# Mutating a nanobody against a TipAS antibiotic-recognition domain

The target is a TipAS antibiotic-recognition domain-containing protein from Actinomycetes: MTDARAGVRPGSAAANELAERHRASVGAYFDCAHSMQVCLGRPFVTDPGYRAFYDGVAPGLAVWLRDVVDANARAHGVDPEAAVWE

The starting binder is a nanobody: QVQLVESGGGPVEAGGSLRLSCAASGRIFSGQHLAWFRQAPGKEREFLSVLLWILGKTSIADSVKGRFTMSRDPAKITVYLQMNGLKPEDTAVYYCAAIILFFFSESVFSFPYSDWGQGTQVTVSS

Predicted starting complex, target first:
Amino acid sequence: MTDARAGVRPGSAAANELAERHRASVGAYFDCAHSMQVCLGRPFVTDPGYRAFYDGVAPGLAVWLRDVVDANARAHGVDPEAAVWE
Amino acid sequence: QVQLVESGGGPVEAGGSLRLSCAASGRIFSGQHLAWFRQAPGKEREFLSVLLWILGKTSIADSVKGRFTMSRDPAKITVYLQMNGLKPEDTAVYYCAAIILFFFSESVFSFPYSDWGQGTQVTVSS
């Protein structure tokens, strides 16, 4: 069911918790700062392949994932427009 | 499915260098990233580096930072692991993997998914 997003808006406490769980899971590979997570989210809107893959799972998922990541970064003092890989 | 073939392993003396290659065949979808891991006898598989394909950025594990670097061939889906200053503790089977850092499931986010190559043996003698 794609409705795990139902009622979970970008910037909500629930969405921020999901973004933090994602950062923790990436931590199996490297320490994923909020600015780095923002960089990971950019291809969801800039790369047709990312968009096609995630929207194939559920309509609008790609943009929602980017929005969740960016909003969580704002909540932790990171400007998504200025985020860099580090 | 993507198929990954590692090469460039072999015996090398301590202090020496090797360059491993990983050639991808089949179609890598754009949500996958190429990474290097190794597994020494009796140890768990250890992450070494990842190249974020679309971003062109790399991350290197602290244990090998300064000695190992990851790069790609800009013309094809091939990545390299340059290993310098090799030590006997670097002896391991080295694996290339295609990993997904955002894997969606019933829980929205889940553990990364990976496809693995067969590995290439690196043996560092003292």
């Amino acid at each position: 069911m794609t409705d795990a997003r139902a009622g979970v808006r970008p910037g909500s406490a629930a969405a921020n918790e999901l973004a933090e769980r994602h950062r923790a899971s990436v931590g199996a590979y490297f320490d994923c700062a909020h600015s780095m997570q923002v960089c990971l989210g950019r291809p969801f809107v800039t790369d047709p392949g990312y968009r096609a893959f995630y929207d194939g799972v559920a309509p609008g998922l790609a943009v929602w994932l980017r929005d969740v990541v960016d909003a969580n970064a704002r909540a932790h003092g990171v400007d998504p427009e200025a985020a860099v890989w580090e | 499915q993507v198929q990954l073939v590692e090469s460039g392993g072999g015996p090398v003396e301590a202090g020496g260098s090797l360059r491993l290659s990983c050639a991808a065949s089949g179609r890598i979808f754009s949500g996958q990233h190429l990474a290097w891991f190794r597994q020494a006898p009796g140890k768990e598989r250890e992450f070494l580096s990842v190249l974020l394909w679309i971003l062109g950025k790399t991350s290197i594990a602290d244990s090998v930072k300064g000695r190992f670097t990851m790069s790609r061939d800009p013309a094809k889906i091939t990545v390299y692991l340059q290993m310098n200053g090799l030590k006997p503790e670097d002896t391991a089977v080295y694996y290339c993997a295609a990993i997904i850092l955002f894997f969606f499931s019933e829980s929205v986010f889940s553990f990364p998914y990976s496809d693995w190559g067969q590995g290439t043996q690196v043996t560092v003698s003292s």

The site is largely helical and hydrophobic. The binder's CDR3 loop sets Phe102 among target His22, Leu40, Phe44, Tyr54 and Val69. CDR1 meets target Asp47, Tyr50 and Phe53, CDR2 reaches target Phe30 and Trp85, and the framework rests on target Tyr29.

Residues belong to the binder unless marked as the target's, and numbering is sequential along each chain. All structures and outcomes come from computation, with no experimental measurement behind them. Each round mutates the parent sequence, the best design so far.

## Round 1: Ser30 to Thr, Leu52 to Gly, Thr58 to Lys

This variant scores far below the parent sequence and has no reliable pose. In the parent, Ser30 in CDR1 hydrogen-bonds to target Asp47, while in CDR2 Leu52 lies against target Leu40 and Trp85, and Thr58 grazes the latter. Removing the leucine side chain may cost hydrophobic contact, but the mutations cannot be separated.

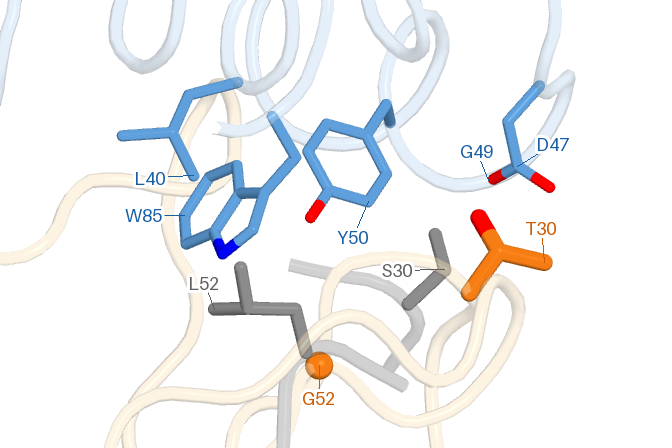
Ser30 to Thr and Leu52 to Gly on the parent's pose near target Asp47 and Trp85, with old side chains gray, new ones orange and target residues blue. Only one of the repeated predictions is pictured each time, with dashes for its possible hydrogen bonds; the text follows the consensus of the predictions, so the two can differ.

## Round 2: Phe29 to Ile

Predicted binding is essentially unchanged, and the parent stays. The smaller CDR1 side chain loses contact with target Phe53, but new hydrogen bonds from Thr58 and Ser59 to target Trp85 may compensate.

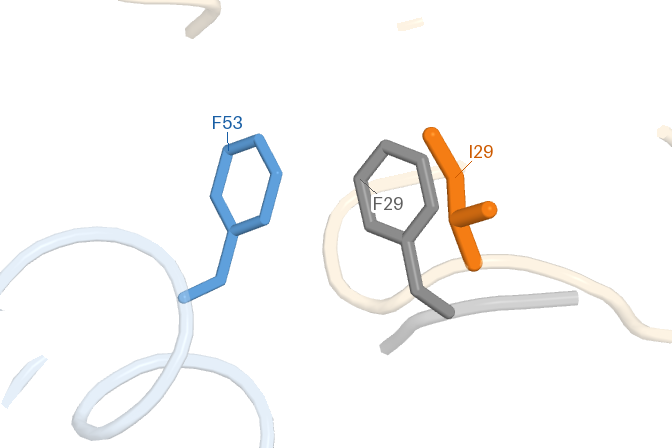
Phe29 to Ile beside target Phe53.

## Round 3: Ser59 to Trp, Phe104 to Leu, Glu106 to Val

Together these mutations are expected to reduce affinity. Before the change, Ser59 in CDR2 contacts target Phe30, while in CDR3 Phe104 meets target Leu61 and Glu106 is peripheral. Tryptophan may crowd position 59, although the complex is too uncertain to tell.

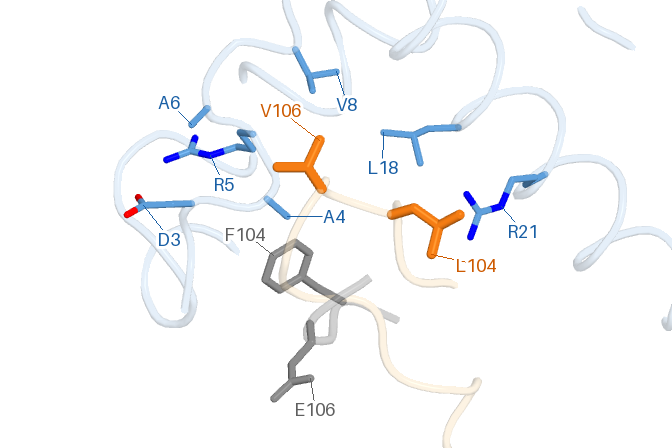
Phe104 to Leu and Glu106 to Val on the parent's pose, near target Ala4 and Leu18.

## Round 4: Ser30 to Ala, Leu55 to Met, Ile100 to Ser

The variant scores about level with the parent and is not kept. Ala30 cannot make serine's hydrogen bond to target Asp47, Met55 in CDR2 retains only target Cys39, and position 100 in CDR3 loses a marginal contact. The pose shifts, bringing framework Phe47 onto target Phe30, which perhaps offsets the losses.

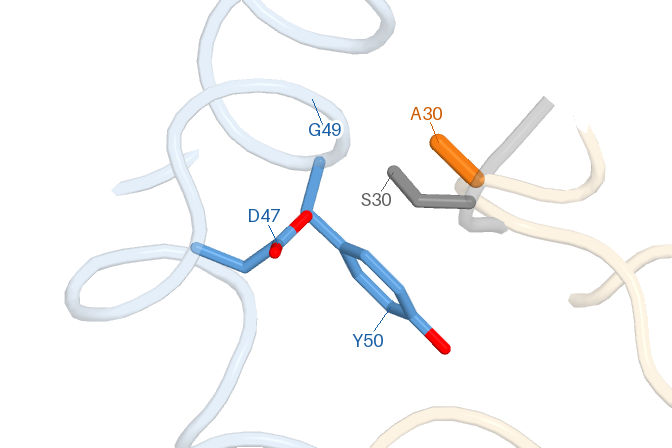
Ser30 to Ala near target Asp47, Gly49 and Tyr50.

## Round 5: Pro112 to Gly

This mutant is predicted to bind more tightly and becomes the parent sequence. Position 112 gives up its contact with target Tyr29, but elsewhere in CDR3 Val108 reaches target Leu18, and Phe109 adds target Ala19 and Trp64. Replacing rigid proline with flexible glycine plausibly lets the loop settle against the helices.

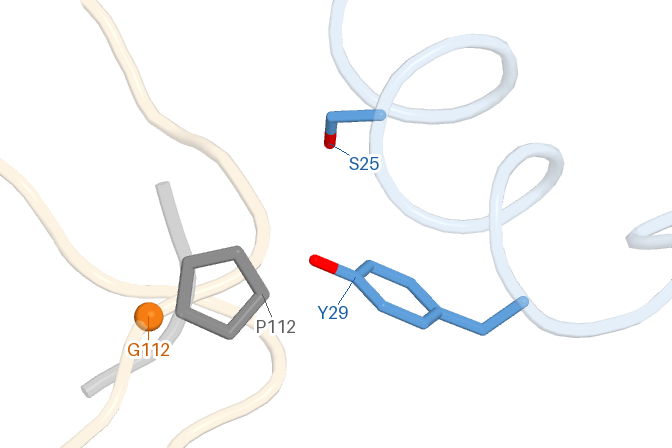
Pro112 to Gly beside target Ser25 and Tyr29.

## Round 6: Ile54 to Gly, Ser107 to Asp, Ser110 to Ala

The result is a much poorer predicted binder, with no dependable placement. The parent's Ile54 in CDR2 rests on target Pro43 and Asp47, whereas both CDR3 serines merely brush the surface. These contacts do not identify the cause of so large a drop.

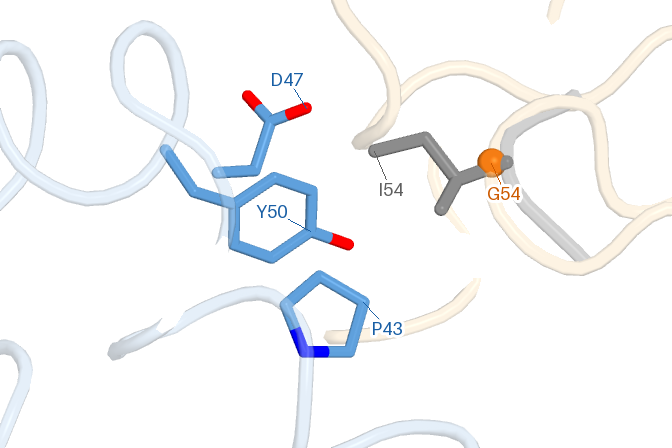
Ile54 to Gly near target Pro43, Asp47 and Tyr50.

## Round 7: Ser30 to Lys, Phe102 to Leu, Phe109 to Tyr

Binding is predicted to be far weaker, and the pose is unresolved. Besides replacing Ser30, the partner of target Asp47, this round alters two extensively packed rings. Leucine may underfill the pocket around Phe102, and a hydroxyl at 109 may sit poorly among target Leu18, Leu65 and Val68.

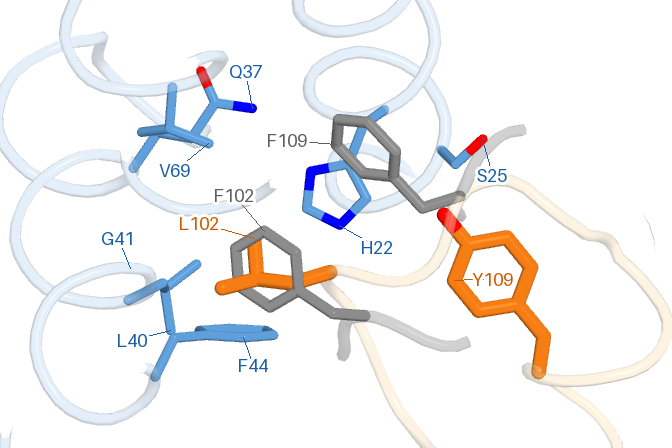
Phe102 to Leu and Phe109 to Tyr with target His22, Leu40 and Phe44.

## Round 8: Leu55 to Phe, Ser107 to Ala, Val108 to Lys

This combination is inferior by the score. Phe55 trades target Trp85 for target Pro43, Ala107 settles on target Ala4, and Lys108 loses valine's contact with target Leu18. A charged side chain may suit that nonpolar neighbor poorly, though CDR2 packing changes too.

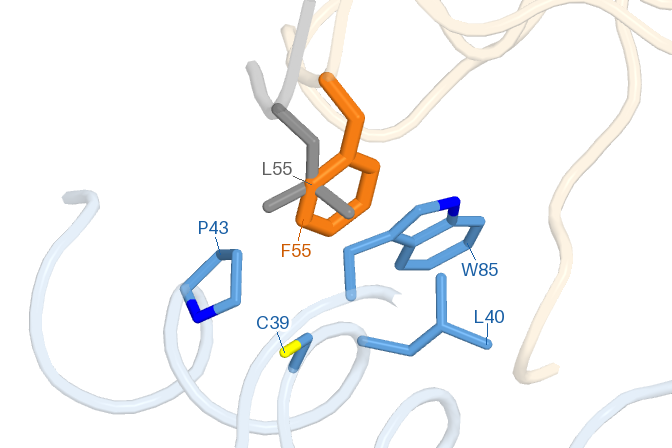
Leu55 to Phe among target Cys39, Leu40, Pro43 and Trp85.

## Round 9: Ile54 to Ser, Lys57 to Trp, Phe104 to Val

These mutations are expected to enhance affinity, and all three carry forward. Where Lys57 in CDR2 meets only target Trp85, tryptophan also reaches target Phe30 and Met36. Val104 keeps target Leu61 and exchanges target Ala4 for target Met1 and Tyr54, while Ser54 makes no lasting contact. The broad indole on a hydrophobic patch is a plausible contributor, but it is not tested alone.

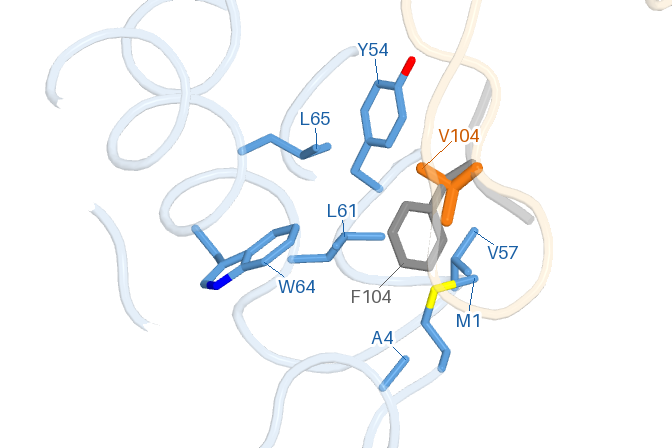
Phe104 to Val near target Met1, Tyr54 and Leu61.

## Round 10: Phe102 to Leu, Ser110 to Gly, Phe111 to Leu

The variant scores far below its parent. In a shifted pose, Leu102 only grazes target His22 and Tyr50, and Gly110 is disengaged. Position 111 loses its backbone hydrogen bond to target Ser25 and its packing along that helix. Losing the ring at 102 may unseat the rest of CDR3.

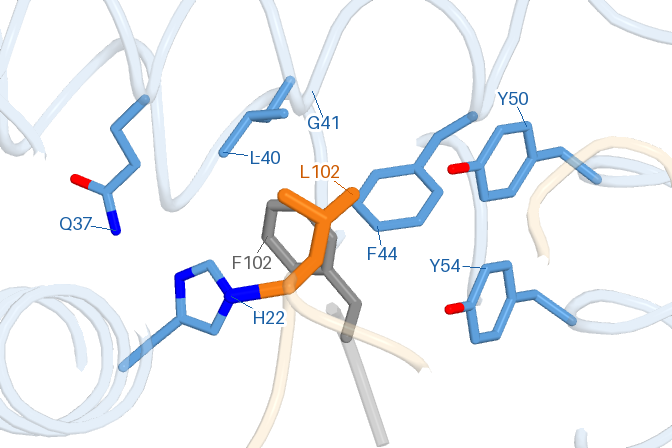
Phe102 to Leu with target His22, Phe44 and Tyr54.

## Round 11: Trp57 to Lys, Leu101 to Gly, Glu106 to Ser

A large loss of affinity is predicted, without a trustworthy structure. The mutations remove the indole at 57 and the CDR3 leucine that rests on target Leu40. Since Glu106 hardly meets the target, those hydrophobic losses seem the likelier causes.

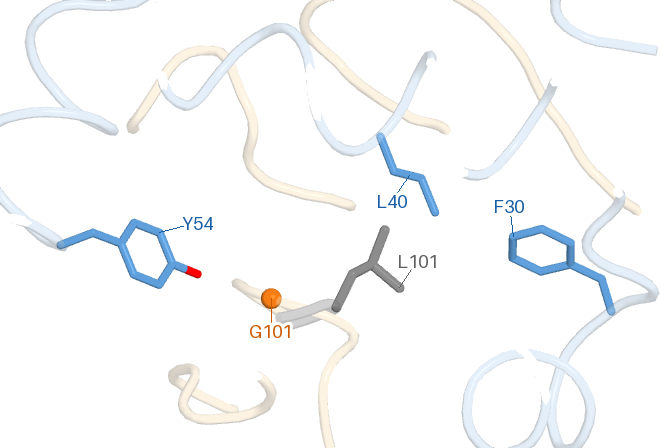
Leu101 to Gly near target Phe30, Leu40 and Tyr54.

## Round 12: Ser59 to Tyr, Phe102 to Tyr, Val108 to Leu

By the score this variant is greatly inferior, and its placement is uncertain. Every side chain grows: at 59 near target Tyr29 and Phe30, at 108 against target Leu18, and at 102 within its pocket. Burying a hydroxyl in that mostly nonpolar space could be costly.

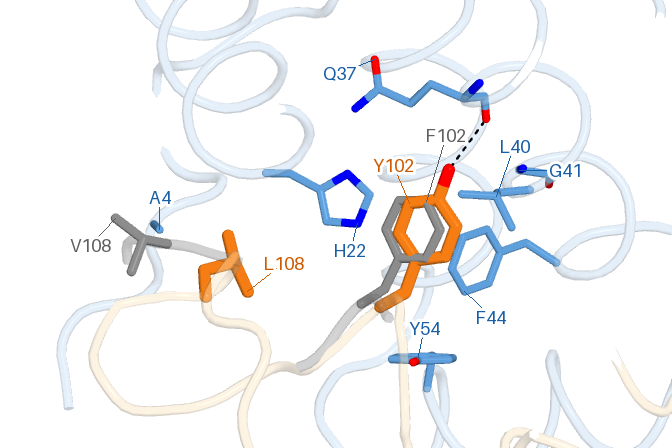
Phe102 to Tyr and Val108 to Leu with target Ala4, His22 and Phe44.

## Round 13: Ser107 to Asp

Expected affinity stays about the same, so the parent is retained. Aspartate contacts target Ala4 as serine does. This tolerance suggests that the other mutations drive the loss in round 6, although the parent differs.

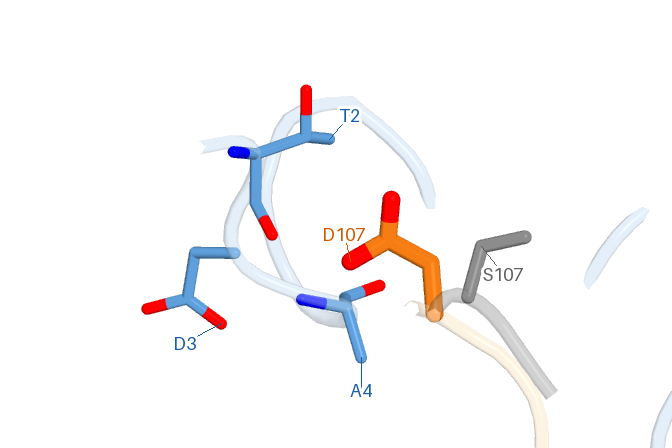
Ser107 to Asp beside target Thr2, Asp3 and Ala4.

## Round 14: Phe102 to Leu, Val104 to Ala, Phe109 to Gly

This mutant is predicted to bind far more weakly, and no credible complex emerges. All three side chains shrink, probably stripping CDR3 of much of its packing against target Phe44, Leu61, Trp64 and their neighbors.

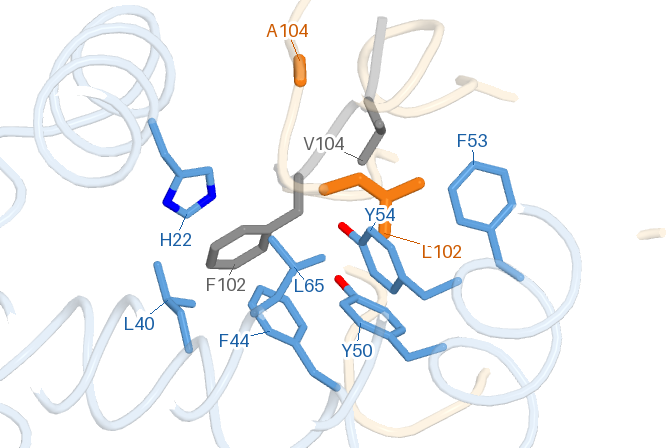
Phe102 to Leu and Val104 to Ala near target Phe44, Tyr54 and Leu65.

## Round 15: Ser30 to Gly, Val50 to Pro, Phe111 to Tyr

These changes give a much poorer predicted binder that cannot be placed reliably. Glycine removes the hydroxyl that bonds to target Asp47, and tyrosine may crowd target Ser25, Val26 and Tyr29. Val50 in CDR2 only skims target Phe30, but proline there could distort the nanobody's own strand.

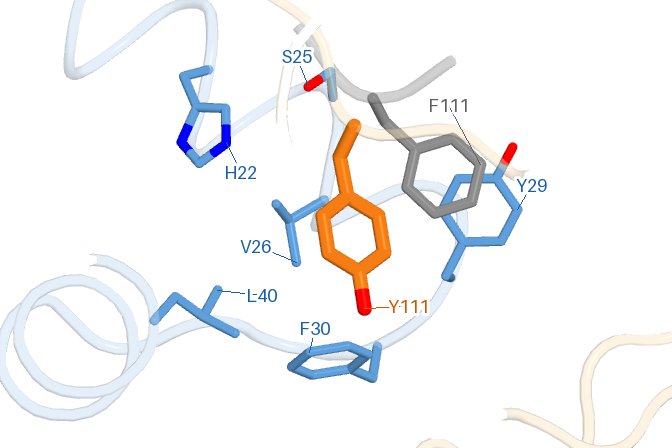
Phe111 to Tyr beside target Ser25, Val26 and Tyr29.

## Round 16: Ser54 to Asn, Val108 to Gly, Phe111 to Leu

The variant scores above the parent sequence and replaces it. Leu111 preserves phenylalanine's packing and backbone hydrogen bond, Asn54 and Gly108 touch the target only lightly, and Tyr113 gains packing against target Tyr29. No single mutation can be credited, but the fit of Leu111 points toward Phe102 to Leu, or possibly Ser110 to Gly, as the trouble in round 10.

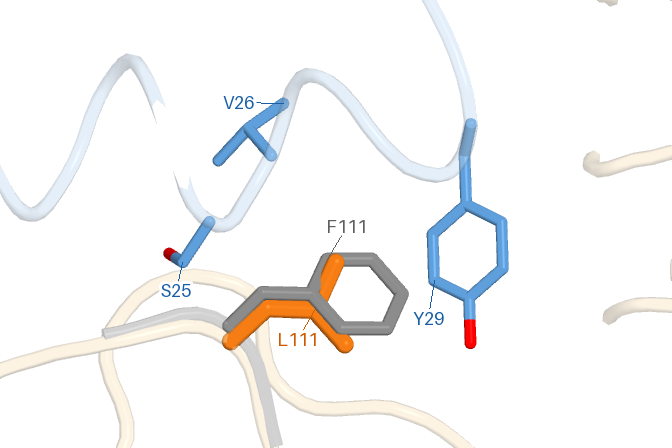
Phe111 to Leu beside target Ser25, Val26 and Tyr29.

## Round 17: Gly31 to Asp, Asn54 to Asp, Tyr113 to Glu

These acidic substitutions are expected to reduce affinity sharply. Asp31 in CDR1 turns a faint contact with target Tyr50 into a hydrogen bond, but Asp54 lies near target Asp47, where repulsion is likely. Glu113 loses tyrosine's hydrogen bond and packing with target Tyr29. The pose shifts, and Phe29 leaves target Phe53 and Tyr54.

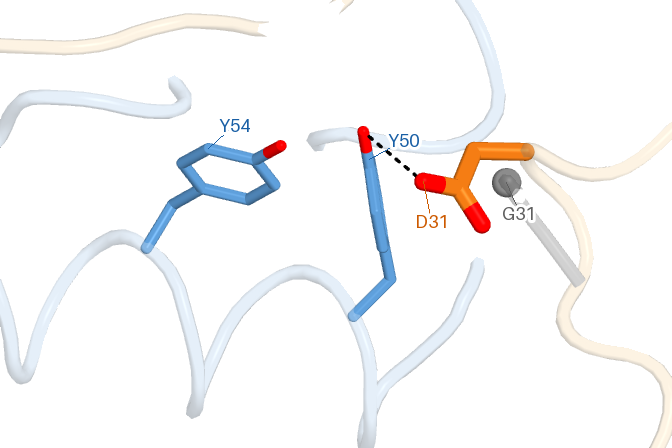
Gly31 to Asp near target Tyr50 and Tyr54.

## The final design and what the target favors

The best design comes from round 16 and scores far above the start, with a confidently predicted interface. It carries Ile54 to Asn, Lys57 to Trp, Phe104 to Val, Val108 to Gly, Phe111 to Leu and Pro112 to Gly.

Final sequence: QVQLVESGGGPVEAGGSLRLSCAASGRIFSGQHLAWFRQAPGKEREFLSVLLWNLGWTSIADSVKGRFTMSRDPAKITVYLQMNGLKPEDTAVYYCAAIILFFVSESGFSLGYSDWGQGTQVTVSS

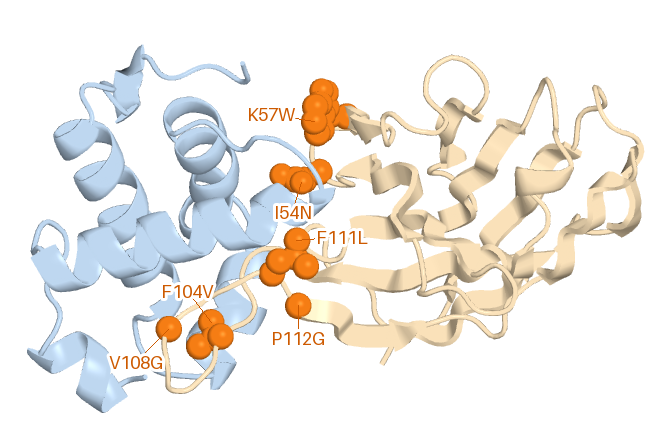
The final complex, with the target pale blue, the binder pale orange and side chains that differ from the start as orange spheres.

The predictions favor a hydrophobic CDR3 built around Phe102, beside target Leu40, Phe44 and Tyr54, and Phe109, beside target Leu18, Trp64 and Leu65. Every variant replacing either ring scores far lower, although each carries other mutations too. Leu101 and Leu111 add packing and backbone hydrogen bonds to target His22 and Ser25. Aliphatic side chains suffice at 104 and 111, and glycine is preferred to proline at 112.

Around this core, the favored design covers the target's aromatic residues. Leu52 and Trp57 meet target Phe30 and Trp85, while Phe37, Phe47 and Tyr113 gather on target Tyr29. Positions 29, 30 and 107 tolerate some change, and 54 accepts small, neutral polar residues. With the caution due to combined mutations, the predictions argue against shrinking or hydroxylating the central phenylalanines, cutting Leu52 or Leu101 back to glycine, and placing negative charge near target Asp47.